Target, small ribosomal subunit protein mS42 from Schizosaccharomyces pombe: MSFQQRFARALDVGYKNFLSKDAVRNIFAYDNHLRGLVQKECKIHQTPYRVPSDLMVQSASDPARANLFNYSSQLVNHDFFFSGLISPERPSADADLGAINLKPGIDASFGSFGELKSQMVDVGNSVFGDGWLWLVYSPEKSLFSLLCTYNASNAFLWGTGFPKFRTNAIVPLLCVNLWQYAYLDDYGLNGKKMYITKWWDMINWTVVNNRFQATRIESL

Starting antibody Fv, numbered sequentially along each chain: VH: QIQLVQSGSELKKPGASVKVSCKASGYTFTNYYMHWVRQAPGQGLEWIGFIFTNTGNPTYAEDFKGRFVFSLDTSVSTAYLQISSLKAEDTAVYFCARDFFTSYGAFDIWGQGTTVTVSS VL: DIQMTQSPSFLSASVGDRVTITCRASQSISSYLAWYQQKPGQPPKLLIYAASSLQSGVPDRFSGSGSGTDYTLTISSLQAEDVAVYYCQQSYRTPYTFGGGTKVEIK

This is the structural model for those sequences.
Amino acid sequence: MSFQQRFARALDVGYKNFLSKDAVRNIFAYDNHLRGLVQKECKIHQTPYRVPSDLMVQSASDPARANLFNYSSQLVNHDFFFSGLISPERPSADADLGAINLKPGIDASFGSFGELKSQMVDVGNSVFGDGWLWLVYSPEKSLFSLLCTYNASNAFLWGTGFPKFRTNAIVPLLCVNLWQYAYLDDYGLNGKKMYITKWWDMINWTVVNNRFQATRIESL
Amino acid sequence: QIQLVQSGSELKKPGASVKVSCKASGYTFTNYYMHWVRQAPGQGLEWIGFIFTNTGNPTYAEDFKGRFVFSLDTSVSTAYLQISSLKAEDTAVYFCARDFFTSYGAFDIWGQGTTVTVSS
Amino acid sequence: DIQMTQSPSFLSASVGDRVTITCRASQSISSYLAWYQQKPGQPPKLLIYAASSLQSGVPDRFSGSGSGTDYTLTISSLQAEDVAVYYCQQSYRTPYTFGGGTKVEIK
């Protein structure tokens, strides 16, 4: 199922109280443009076309293919961001269960969900330029934390260098897109804080919890 | 319909113990945190703590650590508050309440309250 | 601990009046604020959650507003059945704390 097919409802009606359908369509049009740029870069560098996550990993340490990394990483980040949102339909059961299961760890790391919200809004609003804000988990430290990445950088490869790692590995669980194209249409240049605040209520904590639980199974 | 039904009023002497029950119905008990709140006669509301109904792990306000013990019986969807070494100042109405994450942890359903009277 | 300062403690108004109750937190609580109504012999009833969201089944004459440390409950047109004590409560950080209450009466 294509990226756009997976989010057909959001393309049709947007995300109530968060992003209009026109804003969502503009982001997805940019995503489609990036997919074209990935194909072009693969042709330029004689790299067999693969899914963006594979291309991201292959190009991560190759300065000659920096454009391929940036485009493929941004596609991976888009997928992670939208996959973490509550569906435009009403999944009321999902809103409680994931958060309930995560609460002990969130409380231990941040004090409360309210404090996590405050930190994500404050840290996200303080990012000057384009980038991403992530909730990540460190299996080594058994703690959640926040991570900012700039431009098309991501938390999937943070601190590892490349797939052959490592004790400092972190696991991304949630992200919010802080590139201006994500919020400009609906919130304006001065509306970044409100955008992050509205995004908070759209987090699918069941998805976040599933990502967390999958990490624990894999690390065992 | 969603409700919390508490056990009946209690009259106790100082030094005794009491166990208040709070039976949930109409929803999945283990999907919500259960809170306990008290209200002394003519006074405001005071939060005692909560219990994670999934694991049984309690959190208490500092003033209530020790004598106040939360427990669960998930097979009958029931939360309990036990108060030992009762004092006259424990005289109050005790409420159970569930929180709801999408309401930012507000207490959307409350039990009817259980009056505990400790005669001095 | 986060202290919740609620004012006024007592309020008397006529039917149809606009009533405003304020609640100040000792630190920012990021809209983790609820309003409850309590009538004699009854448990509290949730009116407003997340600072401004109206609970299902609550009349729309009740509204909440505010952010950061300062929050407000408004009754746009006071009715006879609104005679009660009103409490704010923060759920931002444990221990959860309530305001001191506002008793609302009809003149």

All structures and binding outcomes described here were predicted by computation, not measured.

## Design 1: heavy-chain N31L

With heavy-chain N31L, in CDR-H1, the binder was expected to bind far less tightly than the starting design. The asparagine had rested against target L97, whereas the leucine variant could not be placed reliably on the target. Leucine might seem a natural partner for another leucine, and the contacts did not explain the loss. The starting design remained the current lead.

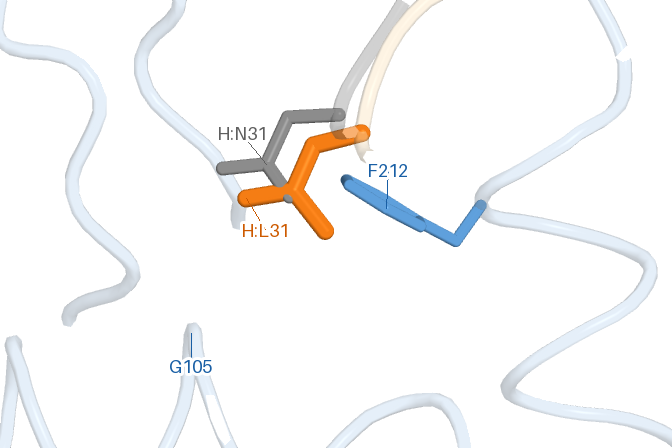
Heavy-chain N31L with target G105 and F212, the old binder superimposed on the new pose, showing the old side chain in gray, the new one in orange and target residues in blue. Dashes in these pictures mark polar contacts in a single prediction; the text follows the consensus of the predictions, so the two can differ.

## Design 2: heavy-chain F50W

In our computational screen, heavy-chain F50W, in CDR-H2, was predicted to strengthen binding. Both the phenylalanine and the tryptophan lay against target K103. Aromatic rings suit the long aliphatic stem and positive tip of lysine, and the broader, more electron-rich indole may have made more of the same contact. The edit was carried forward.

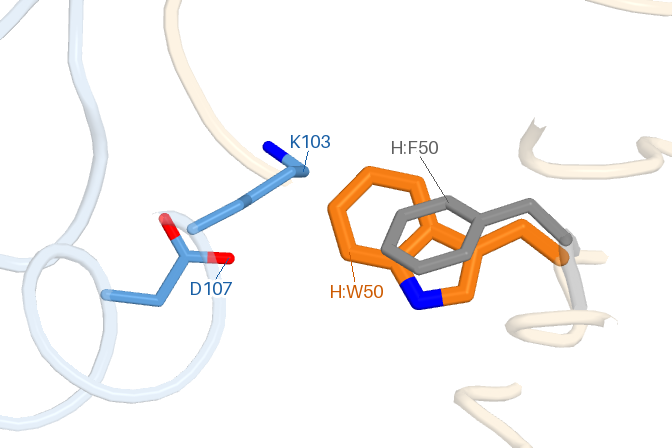
Heavy-chain F50W with target K103 and D107.

## Design 3: heavy-chain N31Y

In simulations of the complex, the heavy-chain N31Y variant bound far less favorably than the current lead. Replacing the asparagine beside target L97 again left no dependable model of the complex. The leucine and tyrosine results together suggested that this CDR-H1 position preferred a small polar side chain, so asparagine was kept.

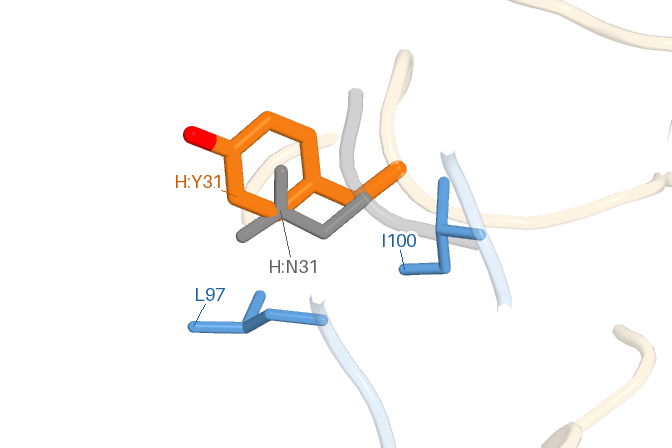
Heavy-chain N31Y with target L97 and I100.

## Design 4: light-chain S30K

When light-chain S30K, in CDR-L1, was compared with the current lead, the lead held a large advantage in predicted binding. The serine had hydrogen-bonded to target S118 and, through its backbone, to target K117. With lysine, the binder's position became uncertain. A long, positive side chain may have been crowded here or repelled by target K117, and the edit was dropped.

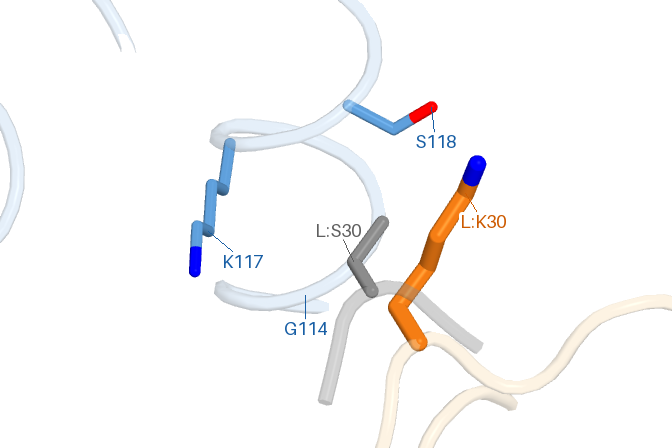
Light-chain S30K with target G114, K117 and S118.

## Design 5: heavy-chain F52H

With heavy-chain F52H, in CDR-H2, the binder was expected to bind about as tightly as the current lead. The phenylalanine had packed against target I100. Histidine instead hydrogen-bonded to that residue's backbone and leaned on target P104, while heavy-chain N31 lost its contact with target L97. These gains and losses apparently balanced, and the lead was unchanged.

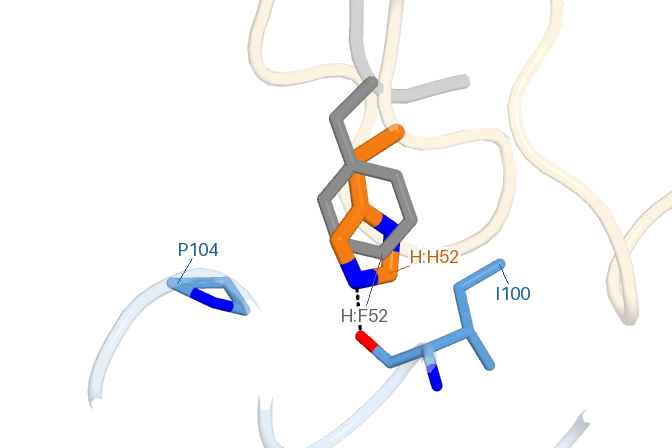
Heavy-chain F52H with target I100 and P104.

## Design 6: heavy-chain Y104A

In the screen, heavy-chain Y104A, in CDR-H3, was predicted to weaken binding severely. The tyrosine had formed hydrogen bonds with target K117 and D201 and packed against target W200 and D201. Alanine offered neither a ring nor a hydroxyl, and no reliable binding arrangement emerged. This was consistent with an anchoring role for the tyrosine, which was retained.

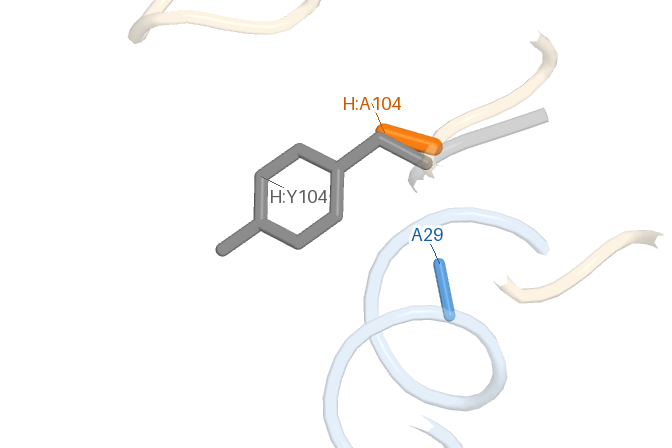
Heavy-chain Y104A with target A29, the old binder superimposed on the new pose.

## Design 7: heavy-chain F52M

In simulations, the heavy-chain F52M variant bound about as favorably as the current lead. Packing shifted from target I100 with phenylalanine to target P104 with methionine. Nearby, heavy-chain Y33 gained a hydrogen bond to the backbone of target I100, and heavy-chain N54 gained one to target N101. The flexible side chain seemed to be tolerated, but the added hydrogen bonds brought no clear predicted benefit, and the edit was not adopted.

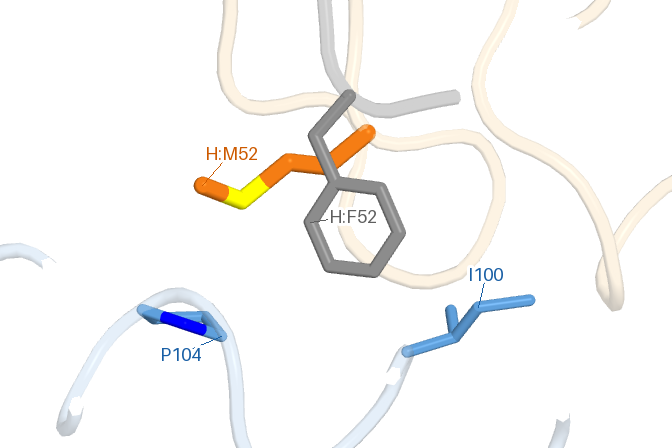
Heavy-chain F52M with target I100 and P104.

## Design 8: heavy-chain F52N

Between heavy-chain F52N and the current lead, the advantage in predicted binding went to the variant. The phenylalanine's contact with target I100 disappeared and the asparagine only grazed target P104, so the contacts did not account for the gain. Since histidine and methionine had been roughly neutral, the position may have been best served by a shorter polar side chain that stayed out of the way. The edit joined heavy-chain F50W in the current lead.

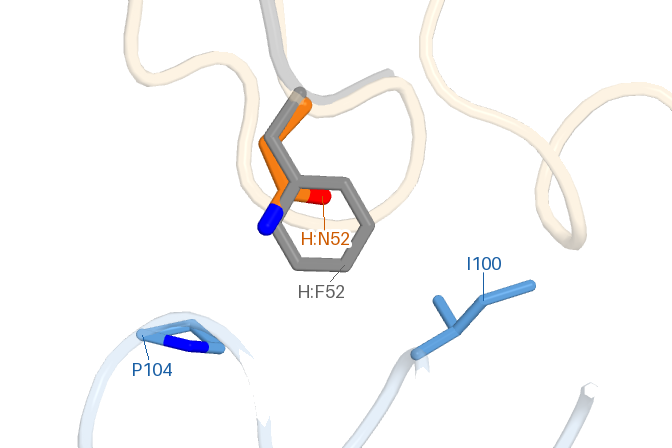
Heavy-chain F52N with target I100 and P104.

## Design 9: heavy-chain F101M

With heavy-chain F101M, in CDR-H3, the binder was expected to bind less tightly than the current lead. The phenylalanine had sat against target D96, A99, F113 and W205. Methionine kept all of these except W205 and added a hydrogen bond from its backbone to target D96, which heavy-chain T102 now also touched. These additions may not have compensated for a more flexible hydrophobic side chain that covered the same patch less fully. The edit was set aside.

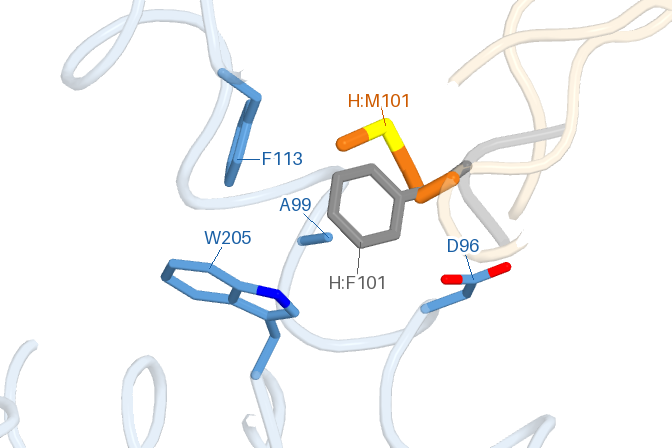
Heavy-chain F101M with target D96, A99, F113 and W205.

## Design 10: heavy-chain Y33Q

Our screen predicted that heavy-chain Y33Q, in CDR-H1, would weaken binding. The tyrosine had lain against target K103, whereas glutamine made only marginal contact with target I100. Farther away, light-chain Y92 lost its packing against target S118, and light-chain R93 lost its salt bridge to target E115. The ring probably helped both to cover the target lysine and to steady the binder's orientation. Tyrosine stayed in the lead.

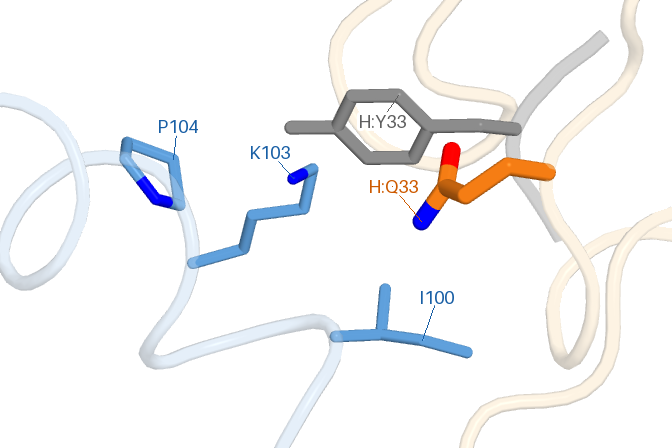
Heavy-chain Y33Q with target I100, K103 and P104.

## Design 11: heavy-chain F101H

In the modelled complex, the heavy-chain F101H variant bound far more favorably than the current lead. Histidine gave up the phenylalanine's contacts with target A99, F113 and W205, but stayed against target D96 and formed a hydrogen bond with it. Heavy-chain Y32 came into contact with target L97, and heavy-chain T102 with target A99 and K103.

Unlike phenylalanine or methionine, histidine offered a side chain able to donate a hydrogen bond to aspartate. That pairing, together with the new packing by its neighbours, plausibly outweighed the lost hydrophobic contacts. The edit was carried forward.

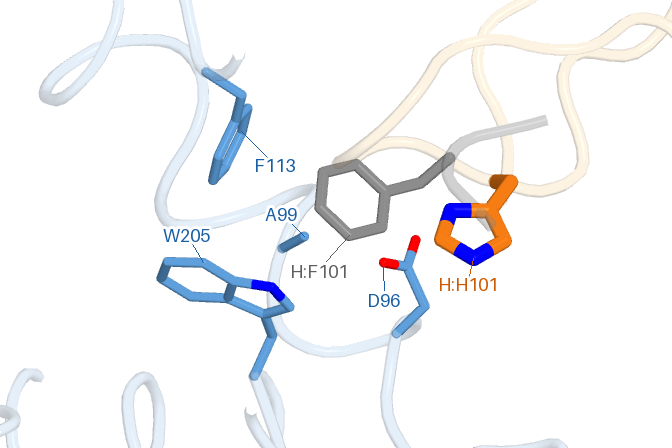
Heavy-chain F101H with target D96, A99, F113 and W205.

## Design 12: light-chain Y92Q

For light-chain Y92Q, in CDR-L3, versus the current lead, computed binding favored the lead. Glutamine preserved the tyrosine's backbone hydrogen bond to target S112, its hydrogen bond to target S118 and its packing against target G114 and E115. It also bonded to the backbone of target G114.

Elsewhere, heavy-chain N54 gained a hydrogen bond to target N101 and heavy-chain F100 reached target A93. However, heavy-chain H101 lost its hold on target D96, and heavy-chain T102 no longer met target K103. The cost may therefore have arisen in CDR-H3, away from the edit, which was not kept.

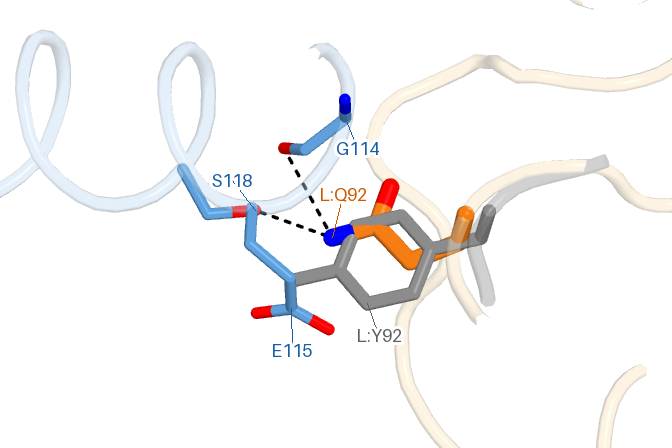
Light-chain Y92Q with target G114, E115 and S118.

## Design 13: heavy-chain S103W

With heavy-chain S103W, in CDR-H3, binding was expected to be weaker than for the current lead. The serine had hydrogen-bonded to target D96 through both backbone and side chain while touching target F113 and W205. Tryptophan spread across target D96, A99, F113, W200 and W205 but made neither hydrogen bond, and heavy-chain H101 also lost contact with target D96. Heavy-chain Y32 shifted from target L97 to A95, and heavy-chain T102 reached target I100. Broader packing seemed a poor exchange for the polar network around the aspartate, and serine was retained.

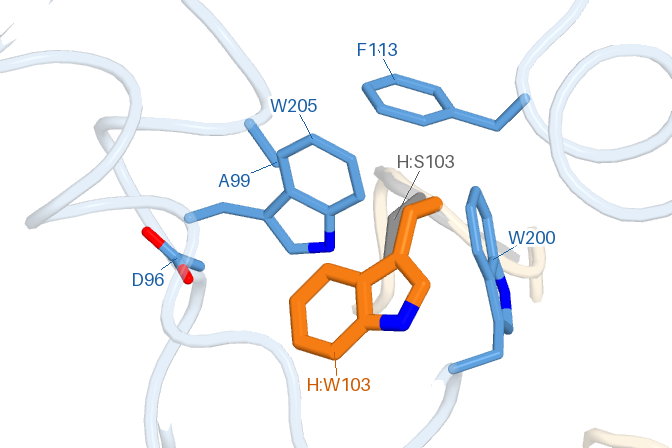
Heavy-chain S103W with target D96, A99, F113, W200 and W205.

## Design 14: light-chain Y92T

In the screen, light-chain Y92T was predicted to weaken binding. Threonine kept the backbone hydrogen bond to target S112 but none of the tyrosine's contacts with target G114, E115 and S118, probably because it was too short. Heavy-chain Y104 lost its hydrogen bond to target K117 and its packing against target D201, while light-chain S30 lost its hydrogen bond to target S118. A new hydrogen bond between heavy-chain N54 and target N101 apparently did not compensate. As with glutamine, the disturbance extended into the heavy chain, and the edit was dropped.

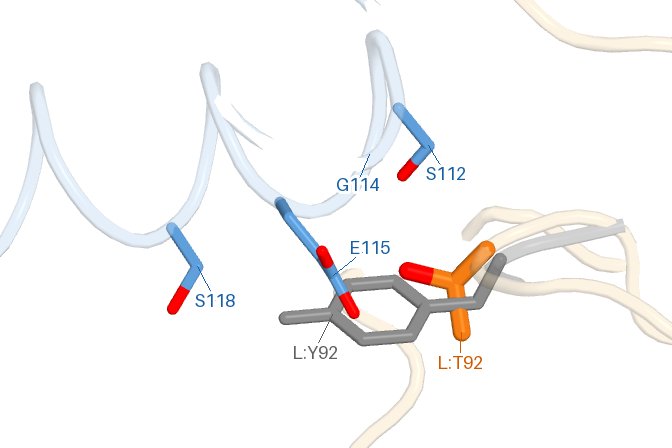
Light-chain Y92T with target S112, G114, E115 and S118.

## Final design and predicted preferences

The best design was design 11, which combined heavy-chain F50W, F52N and F101H. Its interface was modelled with confidence, and it was predicted to bind far more favorably than the starting design.

Final sequence: VH: QIQLVQSGSELKKPGASVKVSCKASGYTFTNYYMHWVRQAPGQGLEWIGWINTNTGNPTYAEDFKGRFVFSLDTSVSTAYLQISSLKAEDTAVYFCARDFHTSYGAFDIWGQGTTVTVSS VL: DIQMTQSPSFLSASVGDRVTITCRASQSISSYLAWYQQKPGQPPKLLIYAASSLQSGVPDRFSGSGSGTDYTLTISSLQAEDVAVYYCQQSYRTPYTFGGGTKVEIK

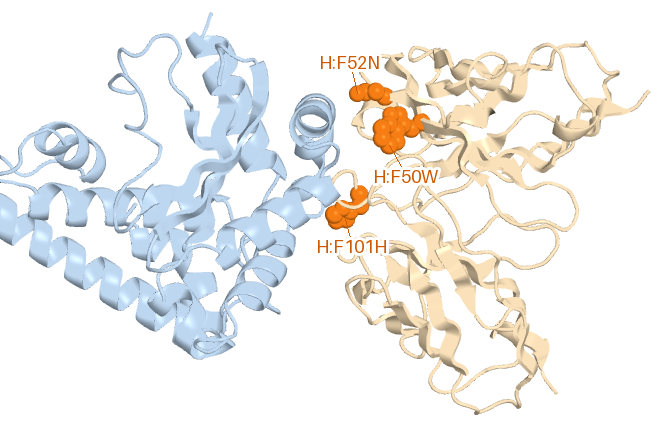
The whole final complex, with the target in pale blue, the binder in pale orange and the side chains that differ from the start as orange spheres.

On this largely helical site, the predictions favored polar partners for target D96: histidine at heavy-chain 101 and serine at heavy-chain 103, supported by the backbone of heavy-chain T102. They favored aromatic rings against target K103, supplied by heavy-chain Y33 and W50. Tyrosine was preferred where packing and hydrogen bonding went together, at heavy-chain 104 against target K117, W200 and D201, and at light-chain 92 against target G114, E115 and S118. Small polar residues did best at heavy-chain 31 and 52 and light-chain 30. Light-chain Y32, against target F113, G114, K117 and W200, and light-chain R93, paired with target E115, also formed part of the interface but were not varied.

The predictions argued against larger hydrophobic residues at heavy-chain 31, lysine beside target K117, removal of the tested interface tyrosines, and added bulk that displaced the hydrogen bonds to target D96. Extra contacts at an edited residue were a poor guide to predicted binding unless the rest of the interface was considered too.